# Antibody mutations against a thiamine-binding protein domain

The target is a thiamine-binding protein domain-containing protein from Staphylococcaceae.

Target sequence: MNYLMSVQVLPYHPGDAQVYSHTTGAIELIENSGLTHFVGPQETTVEGSLDELFNLVKKINAHLANEGCEHVTTNIKLVQSKEENNIKDILKDYYEFEDDE

Starting antibody Fv, numbered sequentially along each chain: VH: QVQLVQSGAEVKKPGSSVKVSCKASGGTLSQRGFSWVRQAPGQGLEWMGGIIPFFGIPNYAQKFQGRVTITADESTSTAYMELSSLRSEDTAVYYCARNKYFSSITGMAVWGKGTTVTVSS VL: QSVLTQPPSVSAAPGQKVTISCSGSSSNIGGYFVSWYQQLPGTAPKLLIYDDKPGSSGIPDRFSGSKSGTSATLGITGLQTGDEADYYCGTRENPLSNDAVFGGGTKLTVL

Folding the sequences together gives this model.
């Protein structure tokens, strides 16, 4: 059984007028994880086992701390379902996923 | 397959500006960052800046801050780089690249063939 | 002058292995993924390695990437004459500056 996790990070770094530089770093970690995901306007949805998803959350928060963020709020929505629960099937009528090249 | 098609070679005088286009064929701009990299004759790669079209947010290398403007038009799948106040040392091949991921800074996975810009008096 | 230091050249015979180093700092390699690019003569660069993974499915397994601390290494085994190229490392520099940086490049000669 796979889970879906929506994750949004709200990092704070003194002197950083643009929070997007930290957010794009977090998204890059998700992208490089190999887990199926979709970047939304407010959060990123990631598909995986519970262990994979929370290991990713650990990596994201460690990364933001290493960038000097003094405060990081991480909003997580976790969905568990008896039915098959995957991003590509949910979005198949609305979005065309590119293959990794 | 995504291909990046760049505008043609340009010959420019010092003090003028140049605008290079980069059209994504067979894909979209919206879920990938884009980078602009130049290479002077016989020299290494130099990152100029990039853009995340989904957010419309450009990033510029400090060296080019104030001279470079990077934009994207999602309706035409085209990114642009404009360099002003040209000097002879701006003679180079200018590459666009679509990054592997959403990030606009690293992992330049698909490259255009380059646009030669020659600045001479 | 590059914040990422590569040897200017390396050479080895066909069939041998070679490594290309990329030295940086905690503000770049130490904190961010490293990419490796191959530039064959007269062509645009190609993403060879992103972090420790191939840049695309077409990259042979004989290319590998790793990093330790503030240094990254590109490994190439089973050298072929077609591997003669310039190789560049690249990474992110300090999130506040938001710059990408490249190493100065390494010319690989296959003798």
């Amino acid at each position: 059984m796979n889970y879906l996790m929506s994750v949004q990070v709200l990092p704070y770094h003194p002197g950083d007028a643009q929070v997007y530089s930290h957010t794009t770093g977090a998204i890059e970690l998700i992208e490089n994880s190999g887990l199926t995901h979709f970047v939304g306007p407010q959060e990123t949805t990631v598909e995986g086992s519970l262990d994979e998803l929370f290991n990713l959350v650990k990596k994201i928060n460690a990364h933001l701390a290493n960038e000097g963020c003094e405060h990081v709020t991480t909003n997580i929505k976790l969905v568990q379902s008896k039915e098959e629960n995957n991003i590509k099937d949910i979005l198949k009528d609305y979005y065309e996923f590119e293959d990794d090249e | 397959q995504v291909q990046l098609v760049q505008s043609g070679a340009e010959v420019k005088k010092p003090g003028s500006s140049v605008k290079v286009s980069c059209k994504a064929s067979g894909g979209t701009l919206s879920q990938r960052g884009f980078s602009w990299v130049r290479q002077a004759p016989g020299q290494g790669l130099e990152w100029m800046g990039g853009i995340i079209p989904f957010f419309g947010i450009p990033n510029y290398a400090q060296k080019f801050q104030g001279r470079v403007t990077i934009t994207a038009d999602e309706s035409t799948s085209t990114a642009y780089m404009e360099l002003s106040s040209l000097r002879s040392e701006d003679t180079a091949v200018y590459y666009c690249a679509r990054n592997k991921y959403f990030s606009s800074i690293t992992g330049m996975a698909v490259w255009g063939k380059g646009t030669t810009v020659t600045v001479s008096s | 002058q590059s914040v990422l230091t590569q040897p200017p050249s390396v050479s080895a015979a066909p069939g041998q292995k070679v490594t290309i180093s990329c030295s940086g700092s905690s503000s770049n390699i130490g904190g961010y993924f490293v990419s490796w690019y191959q530039q064959l003569p007269g062509t645009a660069p190609k993403l060879l390695i992103y972090d420790d993974k191939p840049g695309s499915s077409g990259i042979p397994d004989r290319f590998s990437g790793s990093k330790s601390g503030t240094s990254a290494t590109l490994g190439i085994t089973g050298l072929q004459t077609g591997d003669e190229a310039d190789y560049y490392c690249g990474t992110r520099e300090n999130p506040l500056s938001n710059d990408a940086v490249f190493g100065g490049g390494t010319k690989l000669t296959v003798l």

All structures are computed, and effects on binding come from a model's interface score rather than from measurement.

## 1. Heavy 32, light 33 and 57

The first mutant has threonine in place of heavy Arg32, tryptophan in place of light Phe33 and arginine in place of light Ser57. Arg32 forms a salt bridge with target Glu98, Phe33 rests against target Glu28, Leu29 and Asn32, and Ser57 grazes target Glu101.

It is far inferior by the score, with no reliable pose. Lost charge pairing or crowding by tryptophan could be responsible.

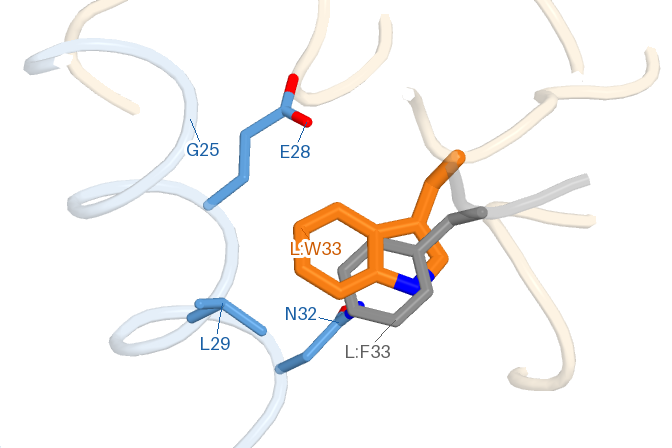
Tryptophan in place of light Phe33 near target Gly25, Glu28, Leu29 and Asn32, with the old side chain gray, the new orange and the target blue. Only one of the repeated predictions is pictured each time, with dashes for its possible hydrogen bonds; the text goes by what most predictions agree on, which may be fewer bonds.

## 2. Light 99

Asparagine goes in place of light Asp99, a CDR-L3 residue without lasting target contact.

Removing the charge is predicted to be tolerated, leaving the running best unchanged. Asparagine also stays off the target, which probably explains the indifference.

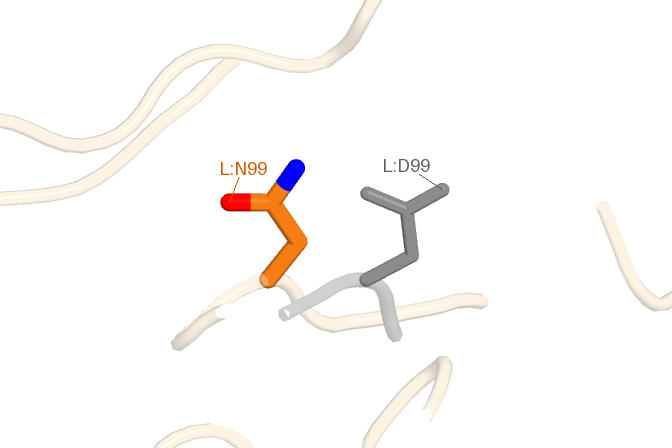
Asparagine in place of light Asp99, with no target residue close enough to draw.

## 3. Heavy 34

This mutant carries leucine in place of heavy Phe34, in CDR-H1 and out of steady reach of the target.

It underperforms in silico and cannot be placed confidently. Contacts offer no explanation, though the ring may support the loop from within.

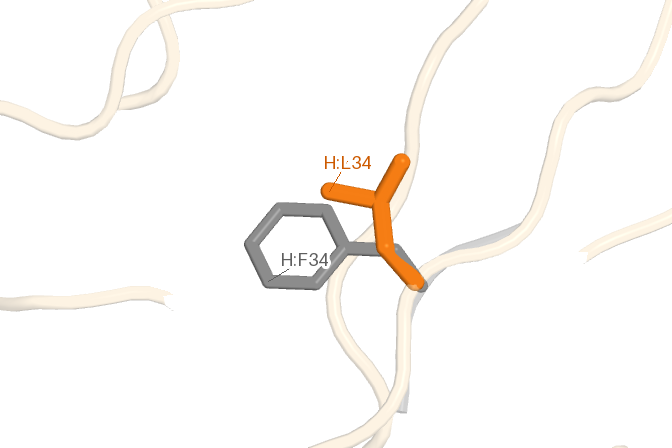
Leucine in place of heavy Phe34, overlaid on the earlier pose, with no target residue nearby.

## 4. Heavy 103

In CDR-H3, alanine goes in place of heavy Ser103, which brushes target Glu28 and Glu31.

The mutant outperforms in silico and becomes the running best. Ala103 packs against target Ile27, and its backbone hydrogen-bonds to Glu31. A methyl group likely suits this hydrophobic spot on the helix better than a hydroxyl.

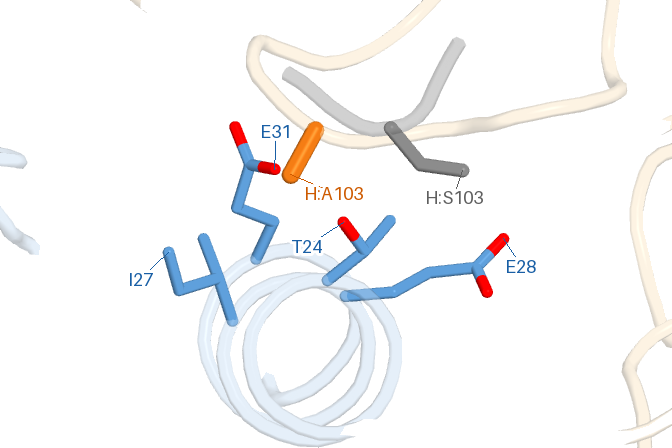
Alanine in place of heavy Ser103 beside target Thr24, Ile27, Glu28 and Glu31.

## 5. Heavy 103, light 31 and 53

Here serine is in place of heavy Ala103, histidine in place of light Gly31 and tyrosine in place of light Lys53. Ala103 contacts target Ile27 and Glu31, Gly31 skims target His63, and Lys53 hydrogen-bonds to target Asn32.

The set is predicted to be severely damaging and yields no trustworthy pose. Restoring serine undoes the previous gain, and the new rings may add crowding.

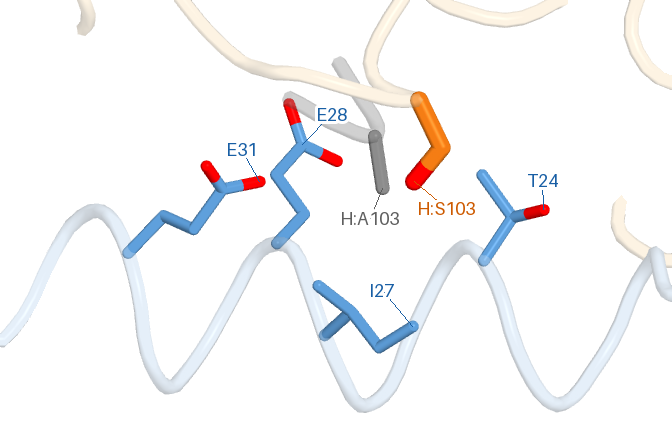
Serine in place of heavy Ala103, overlaid on the earlier pose near target Thr24, Ile27, Glu28 and Glu31.

## 6. Heavy 27 and 57, light 57

The mutations are histidine in place of heavy Gly27, lysine in place of heavy Ile57 and histidine in place of light Ser57. Gly27 and Ser57 lightly touch target Glu98 and Glu101, respectively, while Ile57 lies against target Val19 and Tyr20.

This mutant underperforms heavily in silico, its placement uncertain. Charge on a hydrophobic patch is a plausible but unisolated cause.

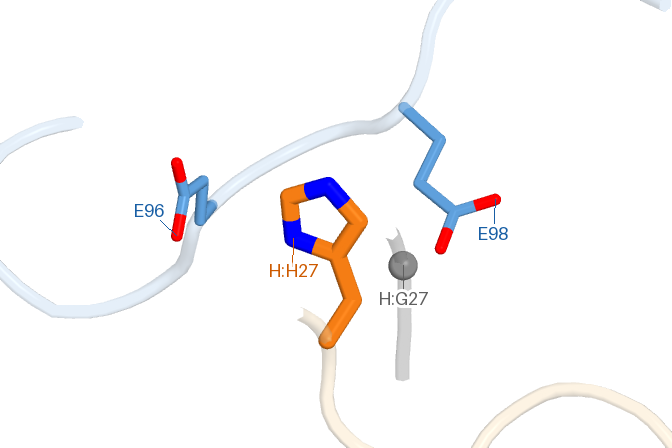
Histidine in place of heavy Gly27, overlaid on the earlier pose near target Glu96 and Glu98.

## 7. Heavy 54 and 102, light 99

This mutant combines tryptophan in place of heavy Phe54, leucine in place of heavy Phe102 and asparagine in place of light Asp99. Phe54 covers target Gly40 and Pro41. Phe102 packs against target Val39 and bonds through its backbone to Glu31, while Asp99 grazes target Gln18.

It is superior by the score, and all three mutations enter the running best. Trp54 packs against Val39 and hydrogen-bonds to its backbone, Leu102 preserves the old contacts, and Asn99 makes none consistently. Heavy Phe55 also reaches target Ile27. The hydrophobic fit may improve, but no single mutation can be credited.

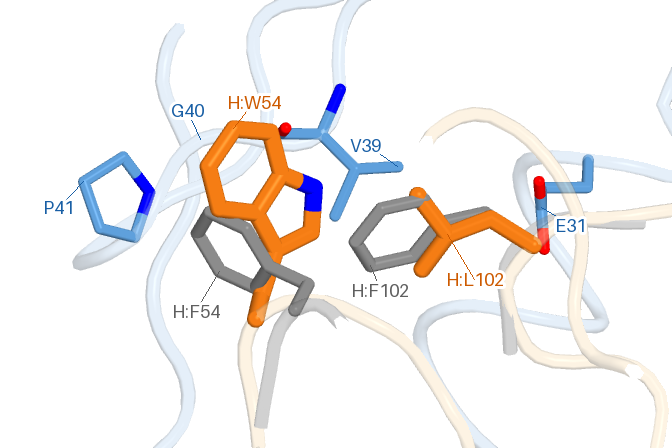
Tryptophan in place of heavy Phe54 and leucine in place of heavy Phe102, near target Glu31, Val39, Gly40 and Pro41.

## 8. Heavy 54 and 105, light 98

Phenylalanine goes in place of heavy Trp54, leucine in place of heavy Ile105 and aspartate in place of light Asn98. Trp54 engages target Val39, and Ile105 leans on target Thr24. Asn98 packs against and hydrogen-bonds to Thr24, while its backbone bonds to target Gln18.

The mutant is level by the score and is not kept. Phe54 spans target Val39 to Pro41, Leu105 leaves Thr24, and Asp98 holds Thr24 but releases Gln18. Heavy Phe55 and Ala103 now pack against Thr24, so gains and losses may cancel.

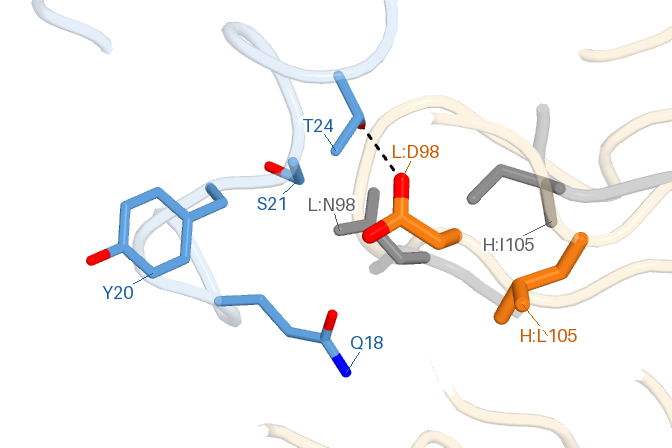
Aspartate in place of light Asn98 and leucine in place of heavy Ile105, near target Gln18, Tyr20, Ser21 and Thr24.

## 9. Light 98

Aspartate in place of light Asn98, the partner of target Gln18 and Thr24, is now the only mutation.

It is far inferior by the score. Asp98 retains Thr24 and touches target Ser21, but the Gln18 bond disappears, as does heavy Trp54's bond to target Val39. Negative charge may be unwelcome on this acidic target, although mutant 8 suggests that other changes can compensate.

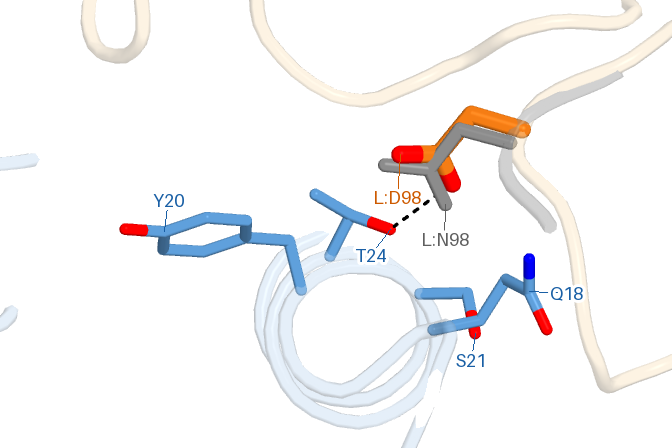
Aspartate in place of light Asn98 beside target Gln18, Tyr20, Ser21 and Thr24.

## 10. Heavy 98

Lysine goes in place of heavy Arg98, which forms a salt bridge with target Glu98.

The swap is predicted to be damaging. Lysine only brushes Glu98, and heavy Arg32 takes over the bridge. Arginine's reach and broad guanidinium group seem to matter beyond charge alone.

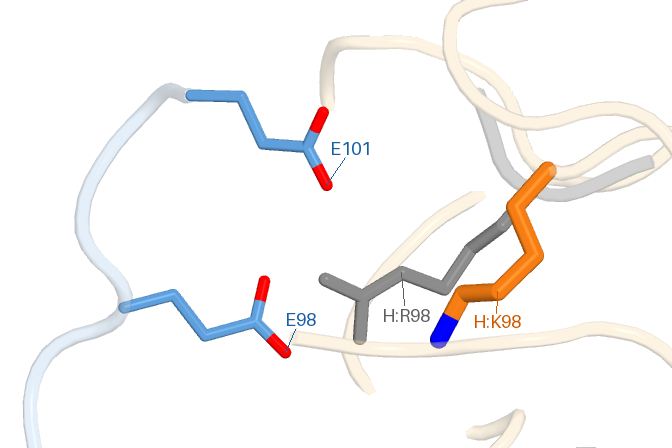
Lysine in place of heavy Arg98 near target Glu98 and Glu101.

## 11. Heavy 101 and 102, light 98

This mutant has phenylalanine in place of both heavy Tyr101 and heavy Leu102, plus aspartate in place of light Asn98. Tyr101 packs against target Glu31 and Asn32, hydrogen-bonding to the latter. Leu102 contacts target Glu31 and Val39, and Asn98 holds target Gln18 and Thr24.

It underperforms by a wide margin in silico. Phe101, lacking the hydroxyl, loses Asn32. Phe102 adds target Ile27, and Asp98 keeps the old contacts. Since aspartate alone is predicted to be very costly, the hydroxyl's contribution remains unclear.

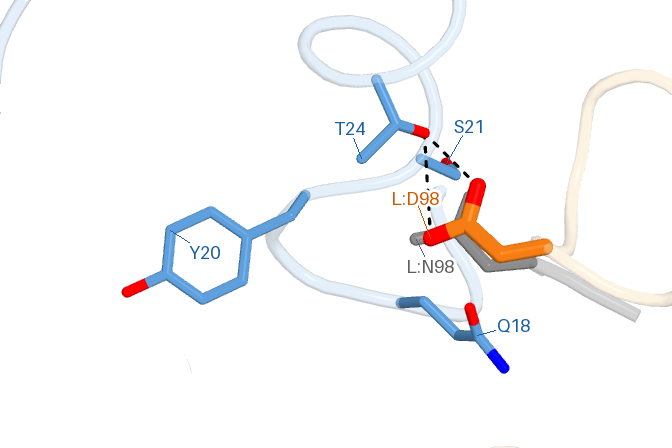
Aspartate in place of light Asn98 near target Gln18, Tyr20, Ser21 and Thr24.

## 12. Light 32

In CDR-L1, histidine goes in place of light Tyr32, which rests on target His63 and hydrogen-bonds to Glu67.

The mutation is predicted to be tolerated but is not adopted. The smaller ring keeps the Glu67 bond and gives up His63, suggesting that this packing is dispensable.

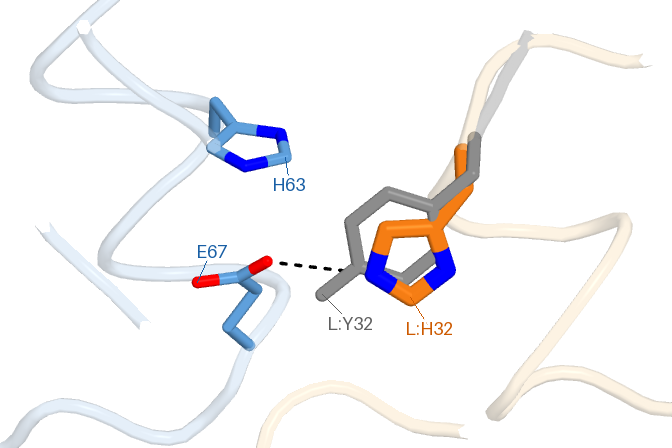
Histidine in place of light Tyr32 near target His63 and Glu67.

## 13. Heavy 106

Tyrosine goes in place of heavy Thr106, a CDR-H3 residue with no persistent target contact.

The result is greatly inferior by the score, and no dependable pose emerges. The large ring may crowd the interface or distort the loop.

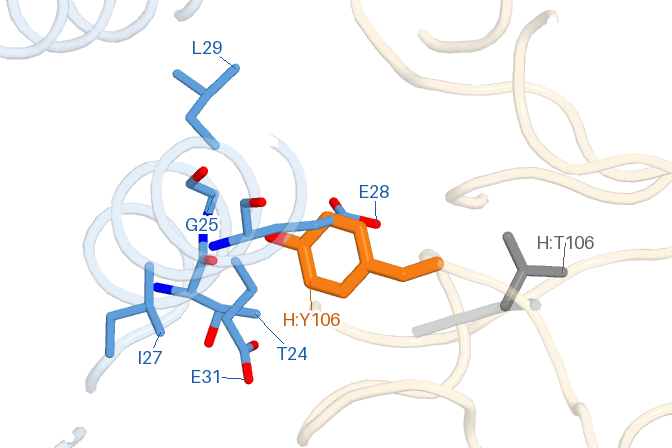
Tyrosine in place of heavy Thr106, overlaid on the earlier pose near target Thr24, Ile27, Glu28 and Glu31.

## 14. Heavy 54, 58 and 99

The heavy chain receives phenylalanine in place of Trp54, isoleucine in place of Pro58 and alanine in place of Asn99. Only Trp54 steadily touches the target, at Val39.

The combination is predicted to be advantageous and becomes the running best. Phe54 covers target Val39, Gly40 and Pro41, while Ile58 and Ala99 stay off the target. Heavy Phe55 and Ala103 gain target Thr24, and heavy Ser104 bonds to target Glu28. Mutant 8 shows these same contacts without improving, so they may not explain the gain; changes in loop shape could contribute.

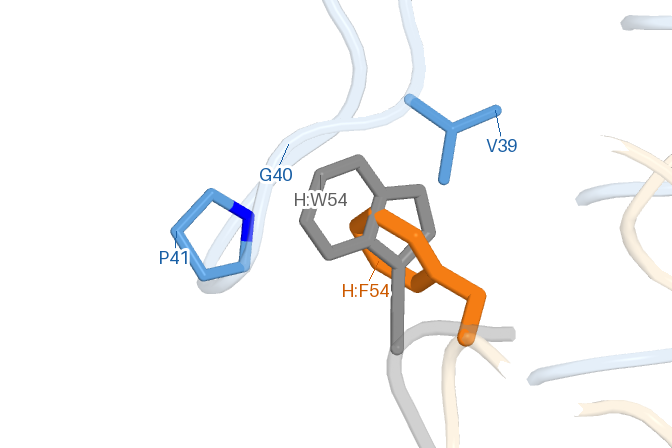
Phenylalanine in place of heavy Trp54 beside target Val39, Gly40 and Pro41.

## 15. Heavy 57, light 32 and 92

Valine goes in place of heavy Ile57, tryptophan in place of light Tyr32 and glutamate in place of light Arg92. Ile57 meets target Tyr20, Tyr32 contacts target His63 and Glu67, and Arg92 hydrogen-bonds to target Thr24 and the Ser21 backbone.

The mutant underperforms sharply in silico and has no convincing pose. Reversing a charge against an acidic surface is one suspect among the three mutations.

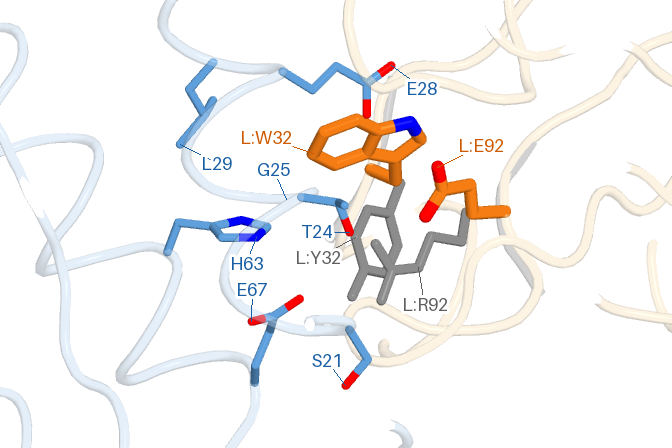
Tryptophan in place of light Tyr32 and glutamate in place of light Arg92, overlaid on the earlier pose near target Ser21, Thr24, Glu28, His63 and Glu67.

## 16. Heavy 32 and 98, light 51

This mutant has lysine in place of heavy Arg32, asparagine in place of heavy Arg98 and histidine in place of light Asp51. Arg32 skims target Glu98 and Asp99, Arg98 pairs with Glu98, and Asp51 hydrogen-bonds to target Asn32.

It is predicted to be highly damaging, leaving the pose unresolved. Disturbing the Glu98 and Asn32 sites together may be too much.

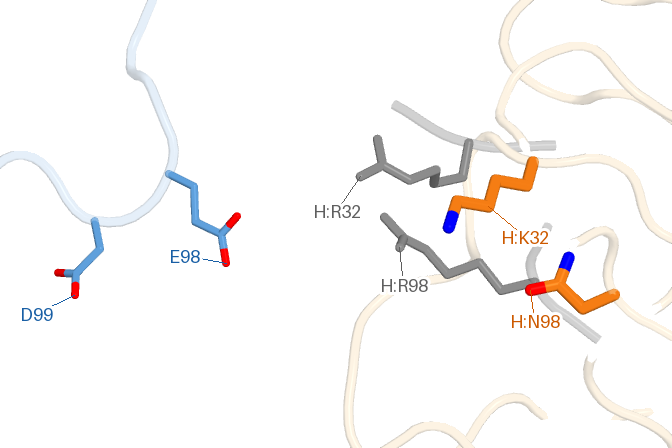
Lysine in place of heavy Arg32 and asparagine in place of heavy Arg98, near target Glu98 and Asp99.

## The overall best

Mutant 14 is far superior to the start by the score, with a moderately confident predicted interface. It carries heavy Ile58, Ala99, Leu102 and Ala103 and light Asn99, with heavy 54 back to phenylalanine.

Final sequence: VH: QVQLVQSGAEVKKPGSSVKVSCKASGGTLSQRGFSWVRQAPGQGLEWMGGIIPFFGIINYAQKFQGRVTITADESTSTAYMELSSLRSEDTAVYYCARAKYLASITGMAVWGKGTTVTVSS VL: QSVLTQPPSVSAAPGQKVTISCSGSSSNIGGYFVSWYQQLPGTAPKLLIYDDKPGSSGIPDRFSGSKSGTSATLGITGLQTGDEADYYCGTRENPLSNNAVFGGGTKLTVL

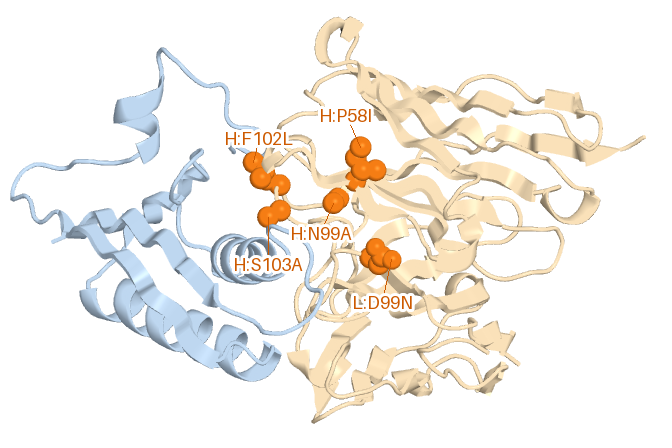
The final complex, with the target pale blue, the antibody pale orange and side chains that differ from the start as orange spheres.

## What this target wants

The predictions favor hydrophobic side chains over target Tyr20, Ile27 and Val39 to Pro41: heavy Phe54, Phe55, Ile57, Leu102 and a small alanine at heavy 103. Along the helix from target Glu28 to Asn32, they favor the rings of heavy Tyr101 and light Phe33, with hydrogen bonds from heavy Ser104 and light Tyr50, Asp51 and Lys53.

Target Glu98 is predicted to prefer arginine at heavy 98. Target Thr24 pairs with light Arg92 and a neutral light Asn98, while target Glu67 accepts either tyrosine or histidine at light 32.

The predictions argue against aspartate at light 98, lysine at heavy 98, leucine at heavy 34 and tyrosine at heavy 106. The last two show that positions without steady target contact can still matter.